# A nanobody against a DUF3303 domain-containing protein, mutation by mutation

A methionine on a β-strand of our target, a DUF3303 domain-containing protein, offers a binder both a hydrophobic side chain to lean on and a backbone to pair with. An arginine lies on the same strand, and a neighbouring helical surface completes the site.

The target: MDAAILVHMKEGKTYEDWEELMLNAYDNRKEVEDGKIVYGKANDNTAIILRFDFDPAEMAKRLEDLEFMERVAEVVESREMFSLSPMQRP

The starting nanobody: DVQLVESGGGLVQPGGSLRLSCAASGFTIISADMGWFRQAPGKEREFIGAIAKYTIDKFYAISEKGRFTISRDNSKNTLYLQMNSLRPEDTAVYYCAKLKNVFSMDPEDVDYWGQGTLVTVSS

Backbone model:
């Protein structure tokens, strides 16, 4: 599964706070190096992430990691996500 | 027995607001990944958003552009969908869902559906 994700930071948190959290989590640095994660700054408190070869079941297990999710909740207010697929035209 | 009962649907004018409720029974709502879907006439069920178990982490479909807000009240075991700035194209049956996981954006990955509540946006 390929996905695009918009990440909105909490008031008082920045893109740099999120970037540090994201890069230091799991194998994310390696996935960035391998082109499986491409990300960027939309503004001081919004990030855009493209994830390629995204395993929904594996990512759901990360959300069960309560210690990690507490750190996420300190930085992230909300996320907007959609799966990427070939465009189907009428 | 898991049951999800939606309420709060009805007729509303364009630009109006509506709050939908989903009363859950047979499980504790904070322990489940929960979501909202809708189905417009002649269309497939469409993911609106989800809230992850045990956290306040929320996921929304980009098409809503911040008009809809998911929340839950754990003391009432109830999921909510606040809908603002409603448009005629928001006319649909709205479904509460208990998800296999918070990334269950495909209707086939939903564990349990509510019966739905009709929202009609018309002048």

All structures and binding outcomes here are computed predictions, with no experiment behind them. Numbering is sequential along each chain and follows no antibody scheme.

At the start, binder Lys58 and Tyr60 form backbone hydrogen bonds with that arginine and methionine, target Arg79 and Met81. Binder Phe59 and Phe103 also rest against Met81, while binder Lys53 and Asp57 form salt bridges with target Glu64 and Arg79, respectively. Mutations are always in the binder, and each mutant is built from and compared with the baseline, the best design so far.

## The strand and the helix beside it

The mutation p.Asn101Tyr replaces a CDR3 residue that touches target Ala60. Its predicted effect is to weaken binding. The mutant cannot be placed reliably on the target, so poor accommodation of the large ring is only a guess.

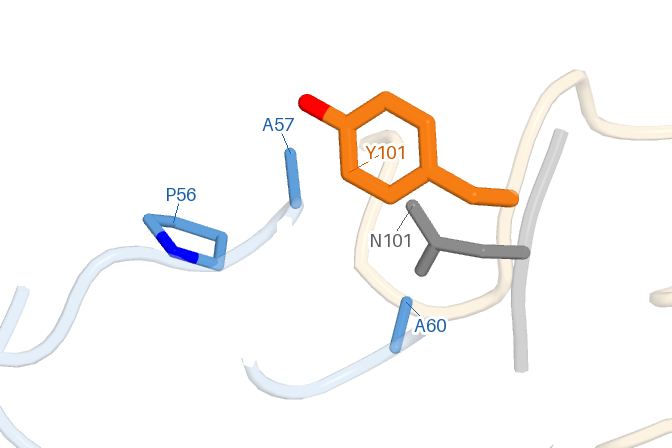
The p.Asn101Tyr site with target Pro56, Ala57 and Ala60, showing the old side chain in gray, the new one in orange and the target in blue. Dashes in these pictures mark polar contacts in a single prediction; the text counts only contacts that most of the models share.

In CDR2, p.Lys58Gln and p.Phe59Gln change a backbone partner of target Arg79 and a ring lying against target Met81. Should both be made, recognition is expected to deteriorate. No dependable pose emerges. Lost aromatic packing is a plausible cause, but the pair is not separated.

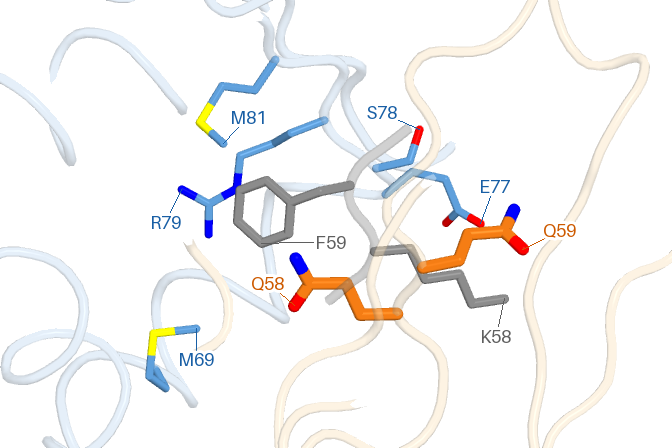
The p.Lys58Gln and p.Phe59Gln mutant overlaid on the earlier pose, with target Ser78, Arg79 and Met81.

With p.Asp57Gly, the binder gives up its salt bridge to target Arg79. Its modelled hold on the target is weaker. The new geometry is uncertain, though glycine both removes the charge and makes a loop more flexible, and either could matter.

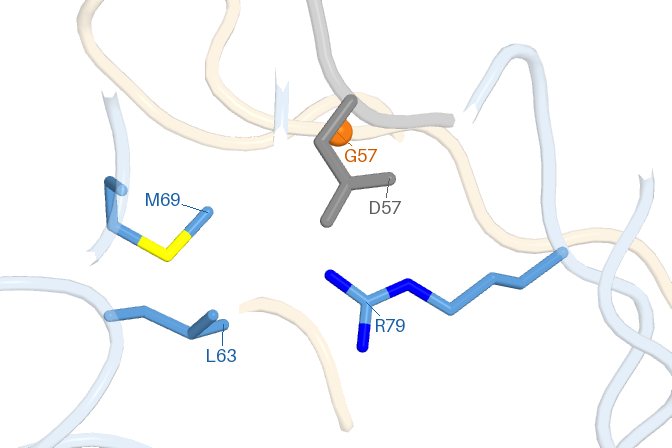
The p.Asp57Gly mutant overlaid on the earlier pose, with target Leu63, Met69 and Arg79.

Next, p.Lys58Leu puts a hydrophobic side chain where the backbone bonds to target Arg79. Versus the baseline, it is predicted to bind about equally well, and it is not kept. Its placement is unresolved, but a backbone bond need not depend on lysine.

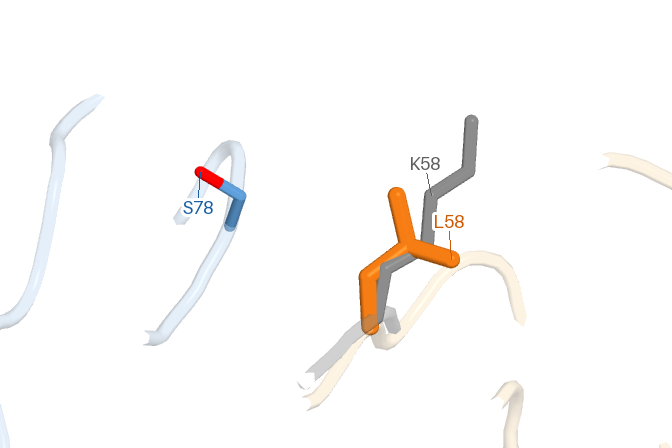
The p.Lys58Leu mutant overlaid on the earlier pose, with target Ser78.

At the same backbone contact, p.Lys58Asp reverses the charge. What this does to predicted binding is weaken it. Again there is no trustworthy pose. Since leucine is tolerated, the likelier trouble is aspartate's negative charge or its poor fit to strand geometry.

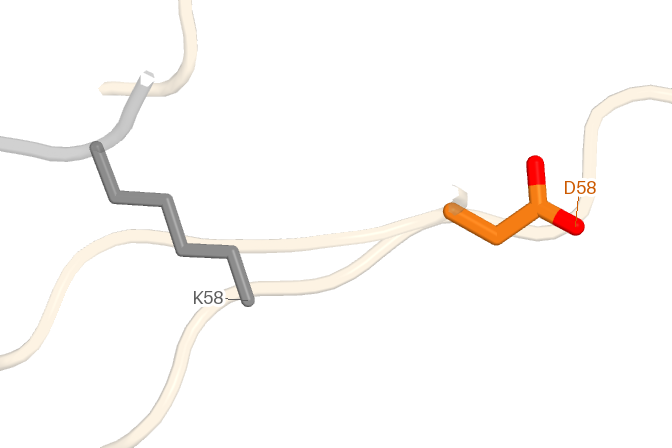
The p.Lys58Asp mutant overlaid on the earlier pose, with no target residue near enough to draw.

Together, p.Asp57Ser and p.Phe103Leu alter the salt bridge to target Arg79 and the CDR3 ring nestled among target Phe54, Pro56, Met59, Ala60 and Met81. If both are made, computed recognition deteriorates. The contacts cannot be read with confidence, and either mutation could be responsible. The starting design remains the baseline.

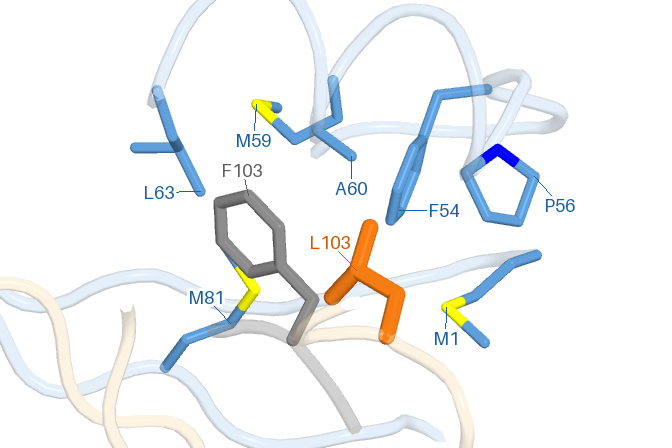
The p.Phe103Leu site with target Phe54, Pro56, Met59, Ala60 and Met81.

## Around target Met81 and Ala60

In CDR3, p.Val102Ile slightly enlarges a residue that only grazes target Leu63. This mutant's predicted hold is far stronger, and it becomes the baseline.

Binder Ile102 merely brushes target Leu63 and Met81, which hardly explains so large a gain. Elsewhere, binder Asp57 adds a hydrogen bond to the backbone of target Arg79, and binder Met105 reaches target Ser83. Binder Thr55 leaves target Met69, while binder Asp33 comes near the similarly charged target Glu64. The whole interface may be settling differently.

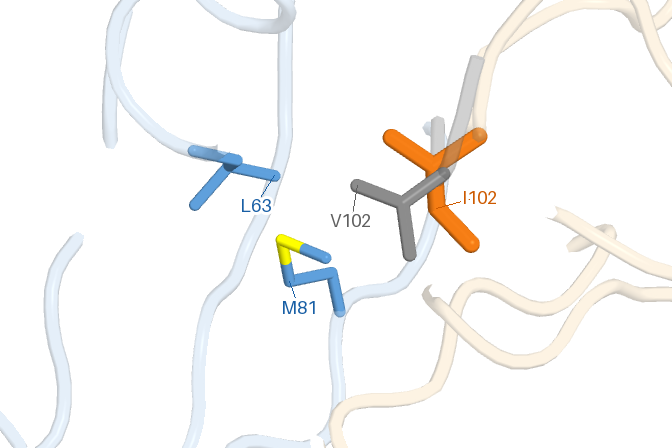
The p.Val102Ile site with target Leu63 and Met81.

Now p.Ser31Asp, at a CDR1 position without lasting target contact, accompanies p.Asn101His, beside target Ala60. Versus the baseline, the pair is predicted to bind better, and both carry forward. Binder His101 spreads across target Pro56, Ala57 and Ala60, and the backbone of binder Ile62 bonds to target Ser83. Binder Asp31 stays out of contact, so the broader histidine packing is a tempting explanation, though neither mutation is tested alone.

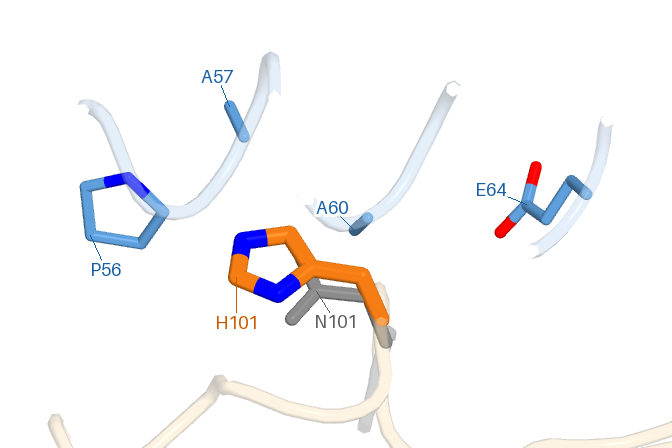
The p.Asn101His site with target Pro56, Ala57, Ala60 and Glu64.

The CDR2 pair p.Tyr54Leu and p.Phe59Leu replaces a tyrosine with no stable contact and a phenylalanine now touching target Met1, Met81, Phe82 and Ser83. The computed effect is to weaken binding greatly. Binder Leu54 remains unengaged, Leu59 misses target Ser83, and the recently gained hydrogen bonds from binder Asp57 and Ile62 disappear. The ring at position 59 may help seat CDR2, although the other mutation could contribute.

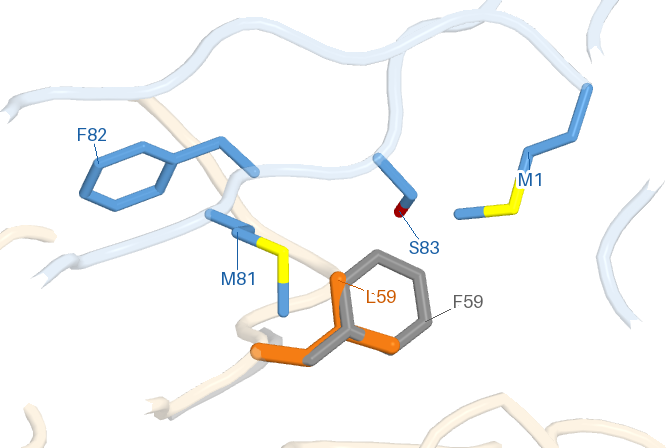
The p.Phe59Leu site with target Met1, Met81, Phe82 and Ser83.

Also in CDR2, p.Ala52Gly changes a residue without a regular target partner, and p.Ile56Pro changes one resting on target Ser78. Should both be made, recognition is expected to continue essentially unaltered, so neither is kept. Glycine gains no contact and proline still meets target Ser78, which may be all this baseline asks of the position.

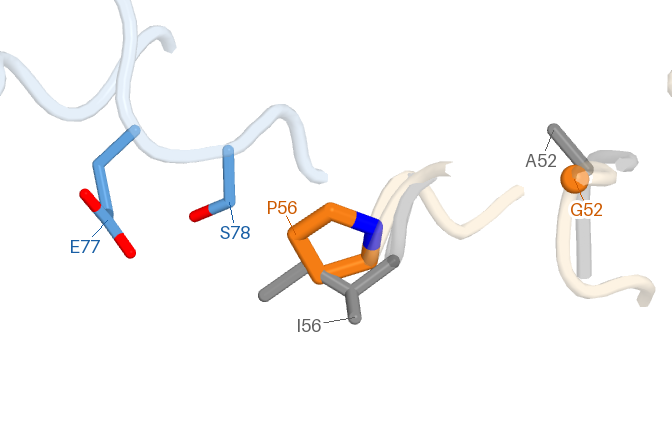
The p.Ile56Pro and p.Ala52Gly sites with target Glu77 and Ser78.

On its own, p.Phe103Leu replaces a ring now surrounded by target Met1, Phe54, Pro56, Met59, Ala60, Leu63 and Met81. In this mutant, the modelled hold is far weaker. Leucine retains only target Pro56 and Met59. Binder Asp57 also loses its bond to the backbone of target Arg79, and binder His101 leaves target Pro56. Hydrophobicity alone seems insufficient, as this pocket apparently needs the reach and flat face of the ring.

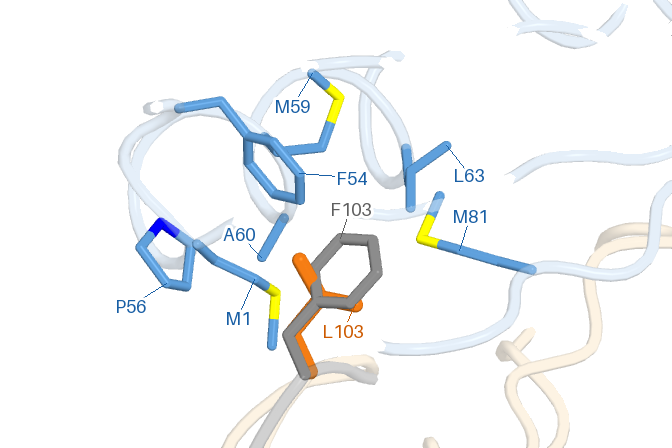
The p.Phe103Leu site with target Met1, Phe54, Pro56, Met59, Leu63 and Met81.

## Around target Glu64 and Met69

In CDR1, p.Ile30Tyr changes a residue with no persistent contact, and p.Asp33Ala removes the carboxylate near target Glu64. Versus the baseline, this mutant is predicted to bind better, and both mutations stay.

Neither new side chain engages the target steadily. However, binder Ile56 gains packing against target Met69 and a backbone bond with target Arg79. Binder Asp57 trades its bond to that backbone for contact with target Met81, and binder Met105 leaves target Ser83. Relief of charge repulsion is a reasonable inference, but the tyrosine's share is unknown.

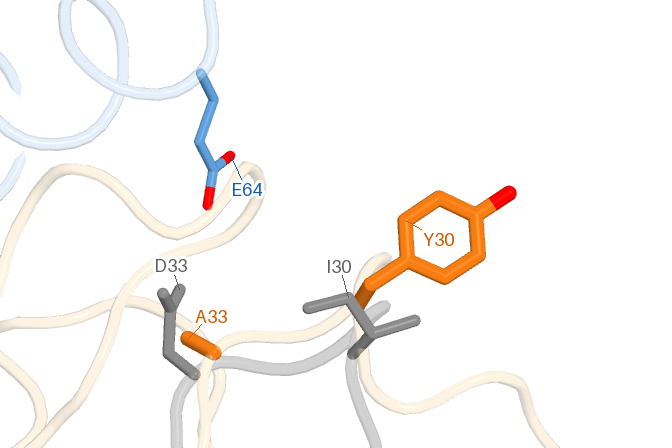
The p.Asp33Ala and p.Ile30Tyr sites with target Glu64.

Take p.Ile56Asn with p.His101Tyr. Besides its backbone bond, the isoleucine now touches target Met69, Ala73 and Ser78, while the histidine touches target Ala60. The pair's predicted effect is to weaken binding. Binder Asn56 only skims target Ser78 and Arg79, and binder Asp57 leaves target Met81, although binder Tyr101 covers target Pro56, Ala57 and Ala60. Lost hydrophobic packing may matter, but tyrosine at 101 is also unfavorable in the starting design.

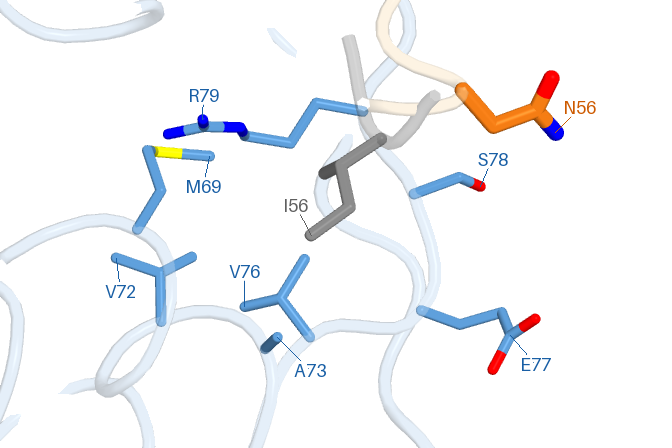
The p.Ile56Asn site with target Met69, Ala73, Ser78 and Arg79.

With p.Tyr54Asn and p.His101Ser, smaller residues replace a tyrosine now lying against target Glu64, Leu66 and Met69, and the histidine on target Ala60. If both are made, modelled recognition stays about the same, and the baseline stands. Binder Asn54 keeps target Met69 and hydrogen-bonds to the backbone of target Leu63. Binder Ser101 just reaches target Ala60, and binder Ile56 adds packing against target Arg79. The new interactions may offset the lost ones.

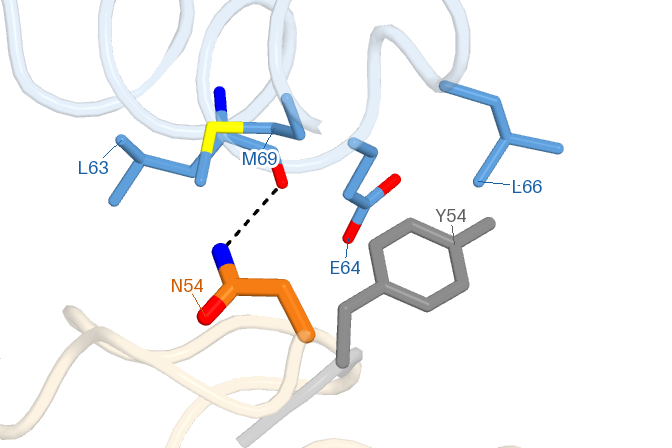
The p.Tyr54Asn site with target Leu63, Glu64, Leu66 and Met69.

## Target Arg79 and its neighbours

The pair p.Asp57Tyr and p.Lys58Asn sits along the target strand. The aspartate bridges to target Arg79 and touches target Leu63 and Met81, while the lysine's backbone pairs with target Arg79 and Met81. Versus the baseline, the mutant is predicted to bind far worse.

Binder Tyr57 meets target Met69 and Arg79 without a salt bridge, and binder Asn58 keeps only the bond to target Met81. Binder Ile56 loses its backbone bond and its packing against target Met69 and Ser78. Binder Ile62 and Met105 gain target Phe82 and Ser83, respectively, apparently too little to repay the disrupted pairing.

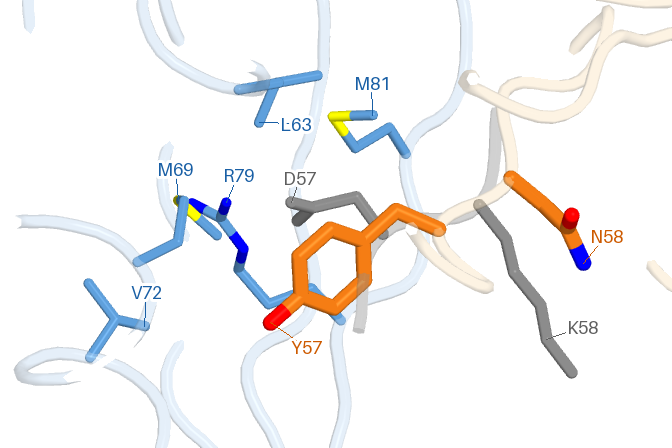
The p.Asp57Tyr and p.Lys58Asn sites with target Leu63, Met69, Arg79 and Met81.

Next come p.Phe59Arg, at the ring touching target Met1, Met81 and Ser83, and p.Ile102Asn, at the residue brushing target Leu63 and Met81. What they do to computed binding is weaken it sharply. No reliable pose is available, but polar groups probably suit this methionine-rich surface poorly. Their separate costs are unknown.

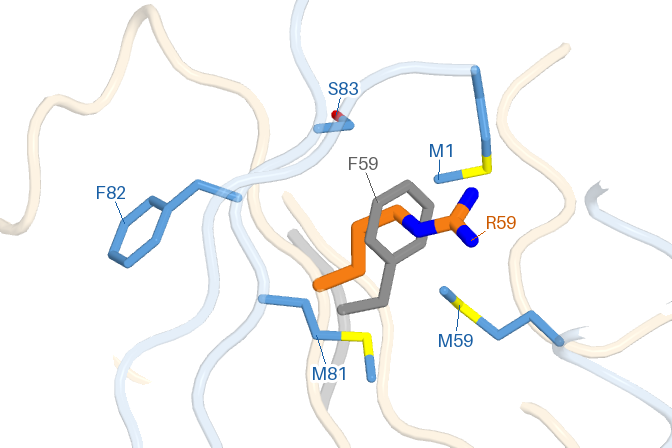
The p.Phe59Arg site with target Met1, Met59, Met81, Phe82 and Ser83.

In another pairing, p.Asp57Trp replaces the salt-bridge partner of target Arg79, and p.Lys100Phe replaces a CDR3 residue in glancing contact with target Glu64. Should both be made, recognition is expected to deteriorate severely. Binder Trp57 lies against target Leu63, Met69, Val72 and Arg79, while binder Phe100 finds no steady partner. Binder Met105 gains target Ser83, but binder Ile56 again loses its backbone bond and target Met69 and Ser78. Added bulk seemingly cannot replace the charge pair.

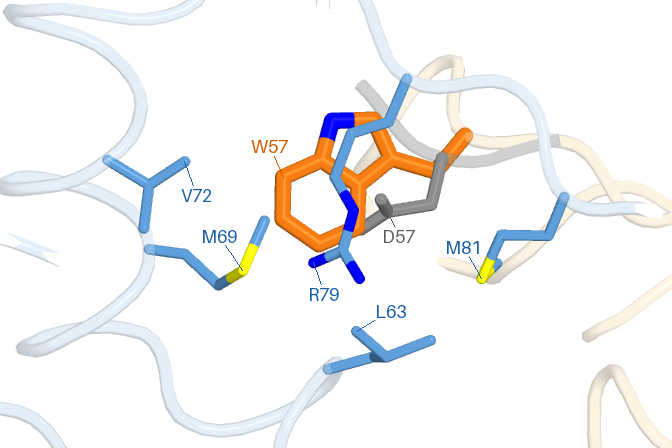
The p.Asp57Trp site with target Leu63, Met69, Val72, Arg79 and Met81.

The combination of p.Ile56Thr and p.His101Tyr changes the isoleucine on target Met69, Ala73 and Ser78 and the histidine on target Ala60. This mutant's predicted hold is weaker. Binder Thr56 makes only faint contact with target Glu77, Ser78 and Arg79. Binder Tyr101 rests on target Pro56 and Ala60, and binder Asp57 leaves target Met81. Threonine branches like isoleucine but offers less hydrophobic surface, a possible cause that the tyrosine again confounds.

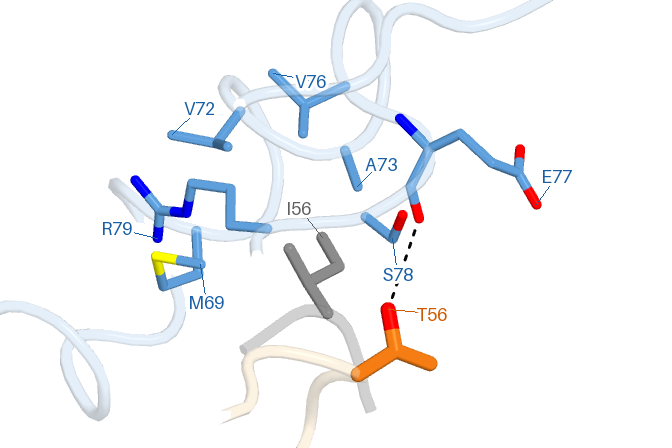
The p.Ile56Thr site with target Met69, Ala73, Glu77, Ser78 and Arg79.

By itself, p.Asp57Leu puts an uncharged side chain of similar shape where aspartate bridges to target Arg79 and touches target Leu63 and Met81. Versus the baseline, it is predicted to bind far worse. Leucine still meets target Leu63 and Arg79, but the salt bridge and Met81 contact are gone, and target Met69 passes from binder Ile56 to Thr55. This is the clearest sign that the carboxylate itself matters.

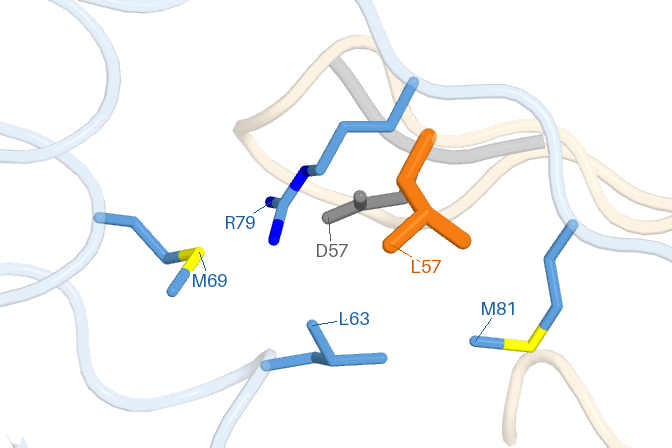
The p.Asp57Leu site with target Leu63, Met69, Arg79 and Met81.

## The whole interface

The best design carries p.Ile30Tyr, p.Ser31Asp, p.Asp33Ala, p.Asn101His and p.Val102Ile. It is predicted to bind far better than the starting nanobody, with a confidently modelled interface.

Its sequence: DVQLVESGGGLVQPGGSLRLSCAASGFTIYDAAMGWFRQAPGKEREFIGAIAKYTIDKFYAISEKGRFTISRDNSKNTLYLQMNSLRPEDTAVYYCAKLKHIFSMDPEDVDYWGQGTLVTVSS

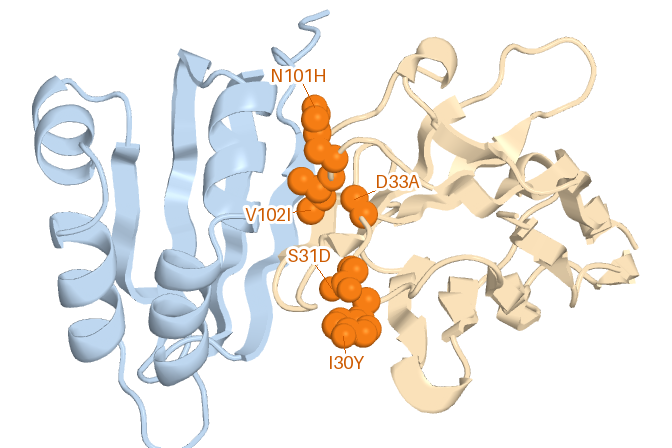
The final complex, with the target pale blue, the binder pale orange and side chains that differ from the start as orange spheres.

The predictions favor a binder that pairs its backbone with target Arg79 and Met81 through positions 56, 58 and 60. The best-supported side chains are binder Asp57, supplying a negative charge for target Arg79, and binder Phe103, filling the hydrophobic pocket beside target Met81. Isoleucine is strongly preferred to valine at binder position 102, despite its light contact.

On the less direct evidence of paired mutations, the predictions also favor phenylalanine at binder position 59, a nonpolar residue at 56, histidine at 101 and a small neutral residue at 33. The salt bridge from binder Lys53 to target Glu64 is present in both the starting and final designs but is never tested.

The models argue against aspartate at binder position 58, tyrosine at 101 and, more tentatively, polar replacements at 56, 59 and 102. Above all, they disfavor removing the charge at 57 or trading the ring at 103 for leucine.